# Side-chain replacements in a minibinder against a hemerythrin-like protein

The target was a hemerythrin-like domain-containing protein from a Nitrososphaeria archaeon, and the sequence used may represent a single domain.

Target sequence: MSAPMKLRDMVKEILSEHDSLLKEWSDVREIVVKAGEKRPKSKEELHEVFGLLSDIYSRVYLFMSKFAVHEIKEEYWIYPDMDERGRLEVTLRLKEDHRRLNLMLDDLRKAIDDYRFMKIEEWELKDRVDAVNNQMHSLLMEHMKIEHEEFAKLM

Starting minibinder, 91 residues: SKTKEELKEEAAELIKKLKKAIKKVDPSMETVVRDLNFLVKQVFDAKDDDKKNYSLELVEAYIVGEFAKYMKKYKTIGDILFDLLAVLLEL

Structure prediction before any mutation:
């Protein structure tokens, strides 16, 4: 970094990322569900599905990389200050949330791979995607709610 | 062959070069270069090969997703990013 950031600036940056991450997750979910809805019936539909799968991999990995950066910044910039202020049990929960969210994203990637390599059928892909989405959405929303409440105390 | 510390220094120099090159064409991307460097450090901090490979996949995806138009337009930026990936693959 060319200049040191203040804790307030770090908190502002991280909190501002929550909305964009939620939007990107929603976009990823919509494309994955679309790709798993229906078996292609023609060569044209097959080419469309392969194009969607290529887009899905790019979008999932990009989201995963952006989410990882976001988590690293929280764990490096913010949580140590929370720990010094007696909030260790909260930061341990928040780090555990990060581990669980990352496993859910990897499960999504594995479901897409399994379908792509004909290890599961369309209904199985849809079921796995729906399960990941239901668990991921509620965990992510509660995680970000806790962070908004706790990080406000640092400003 | 190069040591982990030598590779780490090479990666740090490539990030420095990237930051200078990107600043000339789009200063708003400086924070994106900073964030790329967090992912690069994660590759070097990986405790085992599985974590290293996962972290490297995230670096590759971030480069493709965030830098594609700059790599296409500016050969120097593309060369720096390719050299960075080569350093990480040697690890």
């Amino acid at each position: 970094m060319s200049a040191p950031m203040k804790l307030r600036d770090m908190v502002k940056e991280i909190l501002s990322e929550h909305d964009s991450l939620l939007k990107e997750w929603s976009d990823v979910r919509e494309i994955v569900v679309k790709a798993g809805e229906k078996r292609p019936k023609s060569k044209e539909e097959l080419h469309e599905v392969f194009g969607l799968l290529s887009d899905i991999y790019s979008r999932v990995y990009l989201f995963m990389s952006k989410f990882a950066v976001h988590e690293i910044k929280e764990e490096y910039w913010i949580y140590p200050d929370m720990d010094e202020r007696g909030r260790l049990e909260v930061t341990l929960r928040l780090k555990e949330d990060h581990r669980r969210l990352n496993l859910m994203l990897d499960d999504l990637r594995k479901a897409i791979d399994d379908y792509r390599f004909m290890k599961i059928e369309e209904w199985e892909l849809k079921d796995r995607v729906d399960a990941v989405n239901n668990q991921m959405h509620s965990l992510l929303m509660e995680h970000m709610k806790i962070e908004h409440e706790e990080f406000a105390k640092l400003m | 062959s190069k040591t982990k510390e030598e590779l780490k220094e090479e990666a740090a120099e490539l990030i420095k070069k990237l930051k200078k090159a990107i600043k000339k064409v789009d200063p708003s991307m400086e924070t994106v270069v900073r964030d790329l460097n967090f992912l690069v450090k994660q590759v070097f901090d990986a405790k085992d090969d599985d974590k290293k490979n996962y972290s490297l996949e995230l670096v590759e995806a971030y480069i493709v997703g965030e830098f594609a138009k700059y790599m296409k337009k500016y050969k120097t930026i593309g060369d720096i990013l390719f050299d960075l990936l080569a350093v990480l693959l040697e690890l």

The site was a helical surface running from target Tyr61 to Trp77, flanked by Glu13 and Glu17. Binder helix 2 faced target Val69, Ile72, Lys73, Trp77 and the two glutamates, while helix 3 faced target Tyr61, Met64, Ser65 and Lys66.

All structures were computed, and every binding outcome was inferred from them without measurement. Each design was made from, and compared with, the best sequence up to that point, called the template. Replacements always refer to the binder.

## p.Ala61Glu and p.Glu66Trp

With p.Ala61Glu and p.Glu66Trp, predicted binding was much weaker. Binder Glu61 rested against target Tyr61, as alanine had. Binder Glu66 had formed a salt bridge with target Lys66, whereas tryptophan could only lie against that lysine. Losing the charge pair was a plausible cause, and a new contact between binder Phe38 and target Tyr76 did not compensate. The starting sequence remained the template.

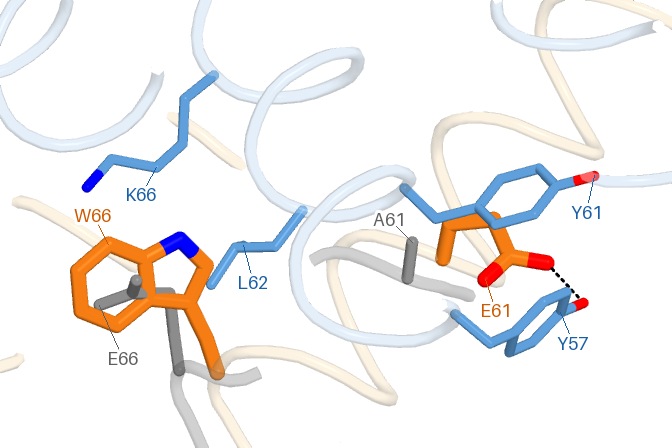
Binder p.Ala61Glu and p.Glu66Trp, with old side chains in gray and new ones in orange, beside target Tyr57, Tyr61, Leu62 and Lys66 in blue. Throughout, dashed lines are the polar contacts of just the one model drawn; a bond that most other predictions lack is treated as absent in the text.

## p.Tyr54Ile and p.Tyr62Asp

Combining p.Tyr54Ile with p.Tyr62Asp was expected to hurt binding. In helix 3, position 54 exchanged its contact with target Met64 for one with Arg109. Binder Tyr62 had covered target Ser65 and Lys66, but the short aspartate only grazed Leu62 and Ser65, forming no salt bridge with the lysine. The loss of either aromatic ring could have mattered, and neither replacement was kept.

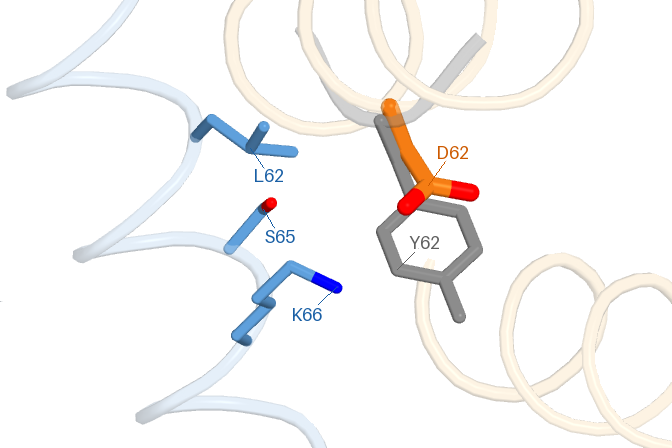
Binder p.Tyr62Asp with target Leu62, Ser65 and Lys66.

## p.Thr3Ser and p.Ala61Asp

Predicted binding was stronger with p.Thr3Ser and p.Ala61Asp. Loop position 3 had no persistent target contact before or after. Binder Asp61 kept the contact with target Tyr61 and added a salt bridge to Arg109. Binder Glu57 also paired with that arginine, giving up its hydrogen bond and packing with Tyr61.

Elsewhere, binder Leu58 gained a backbone hydrogen bond with target Ser65, binder Phe38 reached target Tyr76, and binder Tyr54 left target Met64. The new charge pairs may have helped, although neither replacement was tested alone. This design became the template.

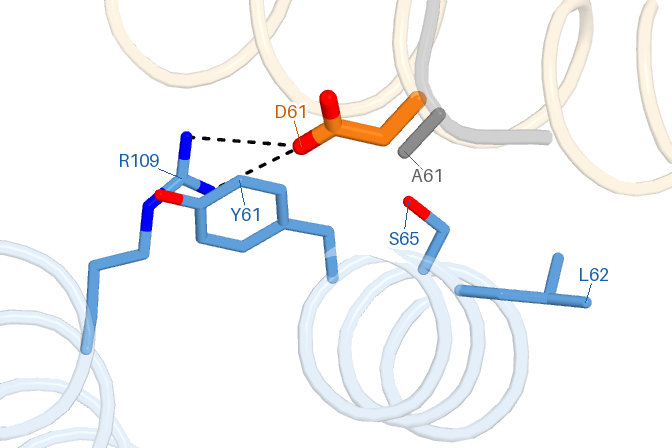
Binder p.Ala61Asp with target Tyr61, Leu62, Ser65 and Arg109.

## p.Glu57Tyr and p.Tyr62His

The pair p.Glu57Tyr and p.Tyr62His was predicted to be very harmful. In the template, binder Glu57 had paired with target Arg109 and binder Tyr62 had lain against target Ser65. The variant could not be placed reliably on the target, so its contacts could not explain the result. It lacked both the acid at 57 and the larger ring at 62, and was discarded.

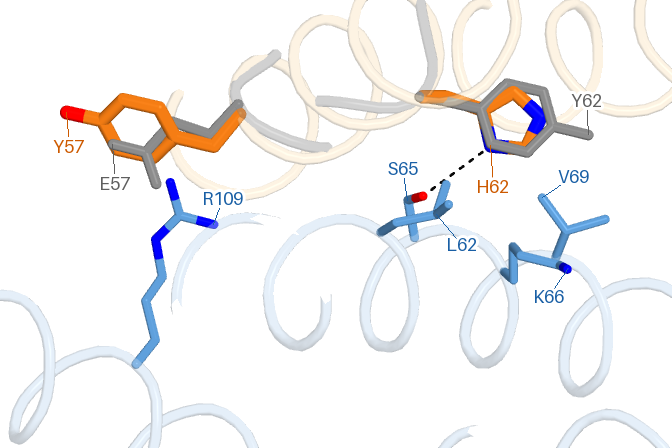
Binder p.Tyr62His and p.Glu57Tyr with target Leu62, Ser65, Lys66, Val69 and Arg109.

## p.Phe38Ile and p.Asp61Ala

Introducing p.Phe38Ile together with the reversion p.Asp61Ala was expected to help. In helix 2, binder Phe38 had touched target Ile72, Lys73, Tyr76 and Trp77. Isoleucine kept Ile72 and Lys73, left the aromatic residues and reached target Met1. Binder Ala61 stayed against target Tyr61 without the Arg109 salt bridge.

The backbone hydrogen bond at binder Leu58 disappeared, but binder Glu57 recovered its hydrogen bond to target Tyr61, and binder Tyr54 settled against target Tyr61 and Arg109. A compact branched residue may have suited the Ile72 patch, or helix 3 may have sat better. The new template carried Ser3, Ile38 and the original Ala61.

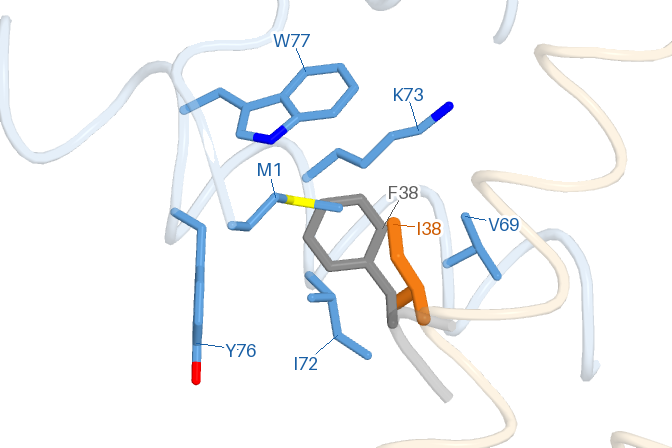
Binder p.Phe38Ile with target Met1, Val69, Ile72, Lys73, Tyr76 and Trp77.

## p.Asp35Glu and p.Glu57Gly

After p.Asp35Glu and p.Glu57Gly, predicted binding was far weaker. Like aspartate, binder Glu35 touched target Val69, formed a salt bridge with Lys73 and lay near the similarly charged Glu13 and Glu17, but it no longer packed against the lysine. Binder Gly57 lost the hydrogen bond and most of the contact with target Tyr61.

Binder Tyr54 shifted from target Tyr61 and Arg109 to Met64, and binder Arg34 left target Trp77. Glycine also tends to destabilize helices, which may have added to the loss. The template was unchanged.

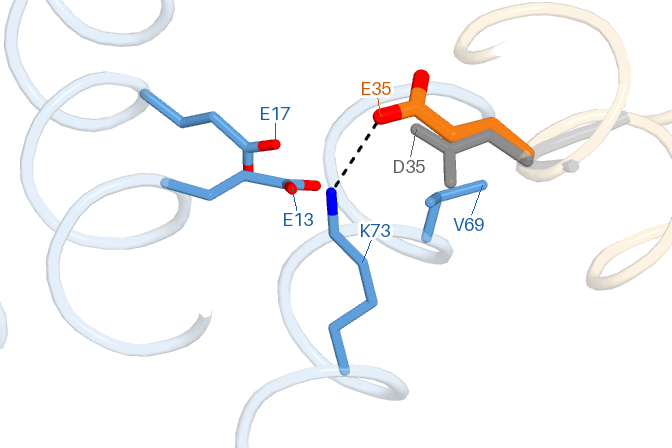
Binder p.Asp35Glu with target Glu13, Glu17, Val69 and Lys73.

## p.Tyr54Arg and p.Ala61Glu

The design with p.Tyr54Arg and p.Ala61Glu was predicted to bind more weakly. Binder Arg54 traded the ring's packing against target Tyr61 and Arg109 for a salt bridge with Asp106. Binder Glu61 kept its contact with target Tyr61 and paired with Arg109.

The backbone hydrogen bond between binder Leu58 and target Ser65 returned, but that leucine left target Met64, and binder Glu57 left target Tyr61. The added charge pairs apparently did not repay the lost packing, and the design was set aside.

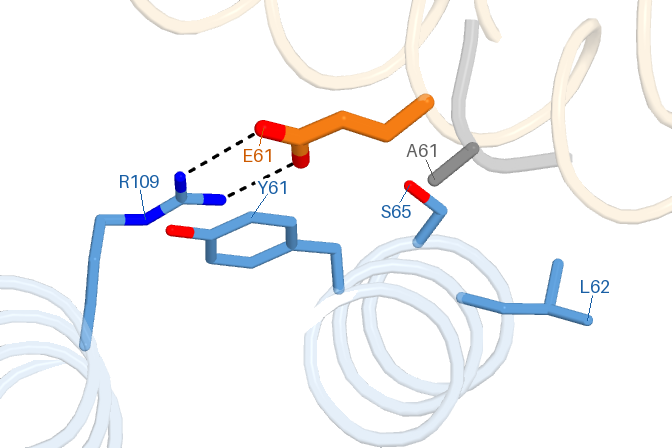
Binder p.Ala61Glu with target Tyr61, Leu62, Ser65 and Arg109.

## p.Asp35Val and p.Glu57Tyr

Together, p.Asp35Val and p.Glu57Tyr were expected to hurt considerably. No dependable binding orientation emerged, leaving the new contacts unknown. Valine could not reproduce the salt bridge from binder Asp35 to target Lys73, and tyrosine displaced the glutamate that had hydrogen-bonded to target Tyr61. Both designs containing binder Tyr57 had now lacked a reliable placement, which cast suspicion on it without isolating it. The template was retained.

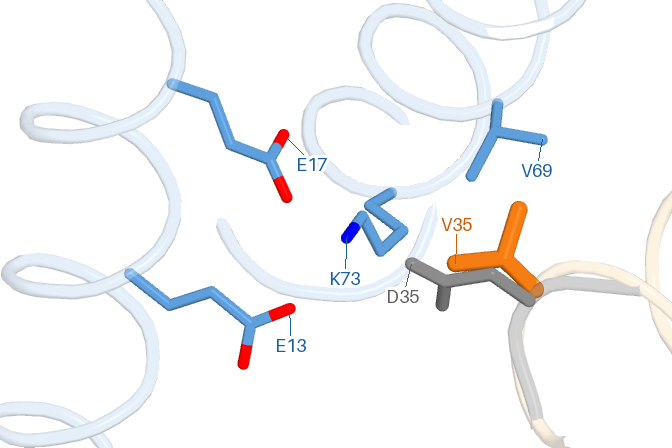
Binder p.Asp35Val, with the variant superimposed on the template's pose, beside target Glu13, Glu17, Val69 and Lys73.

## p.Ile38Phe and p.Tyr62Leu

Predicted binding became much weaker with p.Ile38Phe and p.Tyr62Leu. The restored binder Phe38 touched target Ile72 and Lys73, and regained Trp77 in place of Met1. Binder Leu62 only brushed target Leu62, Ser65 and Lys66, whereas tyrosine had rested firmly on the latter two. Binder Gln42 also lost target Ile72, and binder Tyr54 moved from target Tyr61 to Met64.

Hydrophobicity alone seemed insufficient at binder position 62, although the phenylalanine may have shared responsibility. Neither replacement was carried forward.

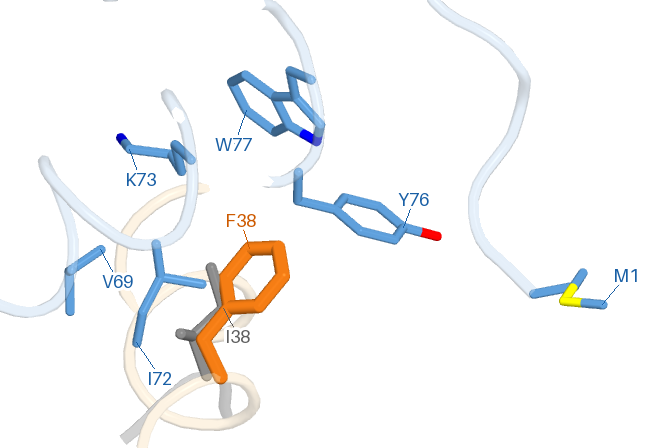
Binder p.Ile38Phe with target Met1, Val69, Ile72, Lys73, Tyr76 and Trp77.

## p.Asp48Thr and p.Tyr54Phe

The replacements p.Asp48Thr and p.Tyr54Phe were predicted to be helpful. Neither residue at loop position 48 made lasting contact with the target. Binder Phe54 preserved tyrosine's contacts with target Tyr61 and Arg109 and added Met64. Binder Asp50 gained a salt bridge with target Arg109, and binder Leu39 reached target Ser65.

Removing the hydroxyl may have let the ring fit better beside the nonpolar methionine, though an indirect effect of the loop replacement remained possible. Both entered the template.

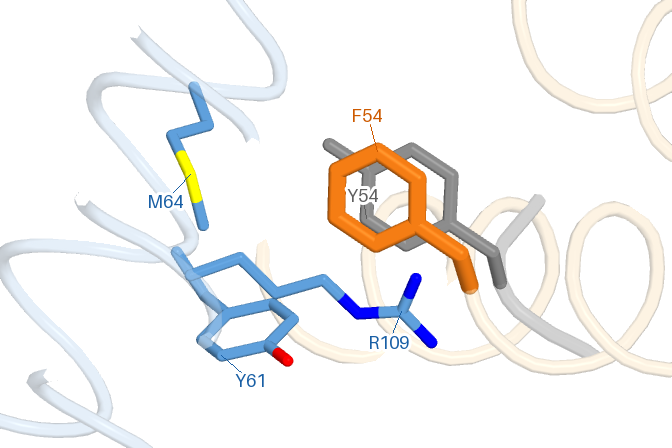
Binder p.Tyr54Phe with target Tyr61, Met64 and Arg109.

## p.Leu58Tyr and p.Glu66Asp

Pairing p.Leu58Tyr with p.Glu66Asp was expected to hurt substantially. Binder Leu58 had sat against target Tyr61, Met64 and Ser65. Tyrosine lost Tyr61, reached Ala68 and hydrogen-bonded to Arg109. Binder Asp66 preserved the salt bridge with target Lys66 and also touched Leu62.

Target Arg109 switched its charge partner from binder Asp50 to Glu57, while binder Asp35 and Leu39 lost packing against target Lys73 and Ser65, respectively. The bulkier ring may have disturbed the seating of both helices, but the shorter acid could also have contributed. The design was not adopted.

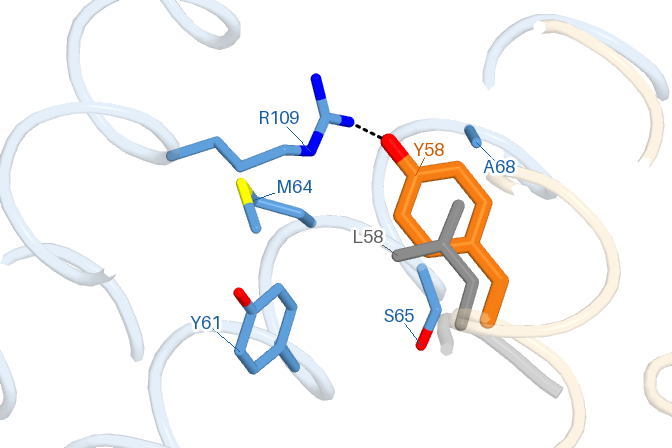
Binder p.Leu58Tyr with target Tyr61, Met64, Ser65, Ala68 and Arg109.

## p.Ile38Val and p.Glu57Ile

With p.Ile38Val and p.Glu57Ile, predicted binding was markedly weaker. In this template, binder Ile38 had spanned target Val69, Ile72 and Lys73, while the smaller valine touched only Ile72 and Met1. Binder Ile57 still lay against target Tyr61.

Binder Leu39 left target Ser65, binder Leu58 left target Tyr61, and the salt bridge from binder Asp50 was lost. Valine may have underfilled its patch, and isoleucine, which favors helices less than glutamate, may have unsettled helix 3. The template stood.

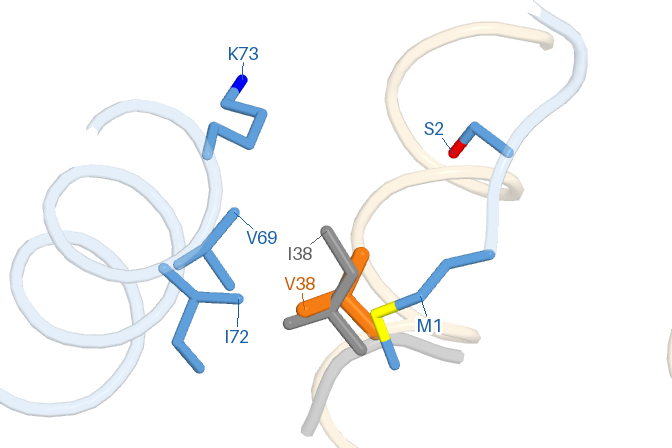
Binder p.Ile38Val with target Met1, Ser2, Val69, Ile72 and Lys73.

## p.Phe54Leu and p.Glu57Ala

The combination of p.Phe54Leu and p.Glu57Ala was predicted to be harmful. Binder Leu54 made only glancing contact with target Tyr61, Met64, Asp106 and Arg109, suggesting that it could not match the ring's broad surface. Binder Ala57 maintained contact with target Tyr61, but the salt bridge between binder Asp50 and target Arg109 again disappeared. Both replacements were dropped.

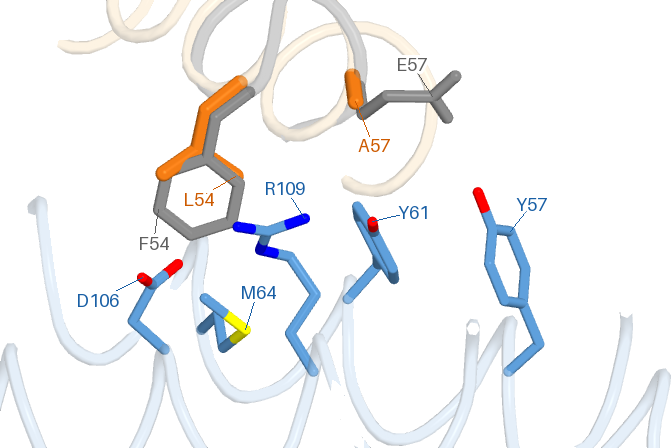
Binder p.Phe54Leu and p.Glu57Ala with target Tyr57, Tyr61, Met64, Asp106 and Arg109.

## p.Leu39Tyr and p.Glu57Ile

Far weaker binding was predicted for p.Leu39Tyr with p.Glu57Ile. Binder Leu39 had fitted against target Ser65 and Val69, and binder Glu57 against target Tyr61. The variant's position was too uncertain to assign contacts. Tyrosine may have crowded the interface, but Ile57 had already appeared in an unfavorable design, so the cause was unresolved. The template was kept.

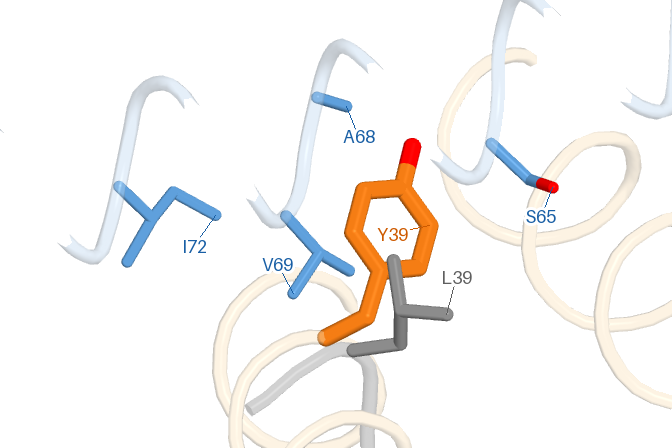
Binder p.Leu39Tyr with target Ser65, Ala68, Val69 and Ile72.

## p.Glu57Asn and p.Leu58Val

The adjacent replacements p.Glu57Asn and p.Leu58Val were expected to hurt greatly. Binder Asn57 scarcely reached target Tyr61, and binder Val58 kept target Ser65 but lost Tyr61 and Met64. Binder Phe54 also left target Tyr61, binder Leu39 left target Ser65, and binder Asp50 lost its salt bridge. The shorter side chains probably left the Tyr61 region poorly covered, and neither was retained.

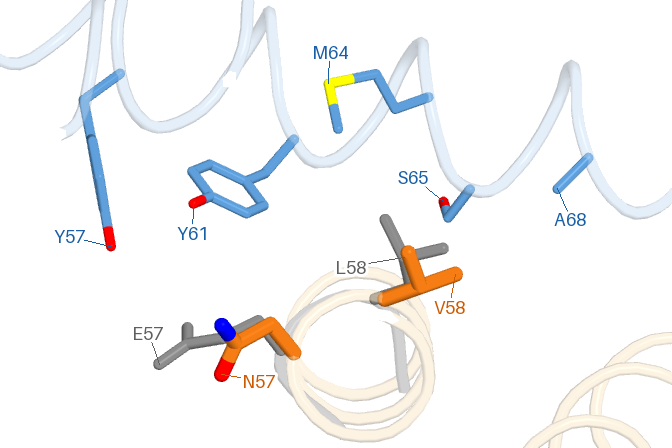
Binder p.Leu58Val and p.Glu57Asn with target Tyr57, Tyr61, Met64, Ser65 and Ala68.

## The best design and the target's preferences

The best design carried p.Thr3Ser, p.Phe38Ile, p.Asp48Thr and p.Tyr54Phe. Its interface was modelled with confidence, and its predicted binding was much stronger than that of the starting sequence.

Final minibinder: SKSKEELKEEAAELIKKLKKAIKKVDPSMETVVRDLNILVKQVFDAKTDDKKNFSLELVEAYIVGEFAKYMKKYKTIGDILFDLLAVLLEL

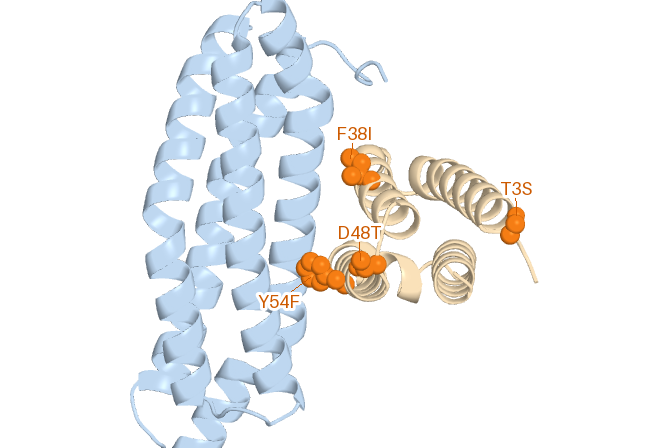
The final complex, with the target in pale blue, the binder in pale orange and side chains differing from the start as orange spheres.

Because replacements came in pairs, preferences at individual positions remained inferences. On binder helix 3, the predictions favored close packing around target Tyr61 and Met64, supplied by phenylalanine at 54, leucine at 58 and glutamate at 57. Alanine sufficed at 61, and tyrosine was favored at 62, over target Ser65 and Lys66. On helix 2, they favored medium-sized aliphatic residues, Ile38 and Leu39, across target Ser65, Val69, Ile72 and Lys73, with binder Gln42 beside Ile72.

Salt bridges framed this packing, joining binder Arg34, Asp35, Asp50 and Glu66 to target Glu13, Lys73, Arg109 and Lys66, respectively. The predictions disfavored every design that replaced binder Asp35, Glu57, Tyr62 or Glu66, removed the ring at 54, shrank 38 or 58 to valine, or put tyrosine at 39 or 58. Overall, they favored preserving the fit of both helices over adding charge pairs at the expense of packing.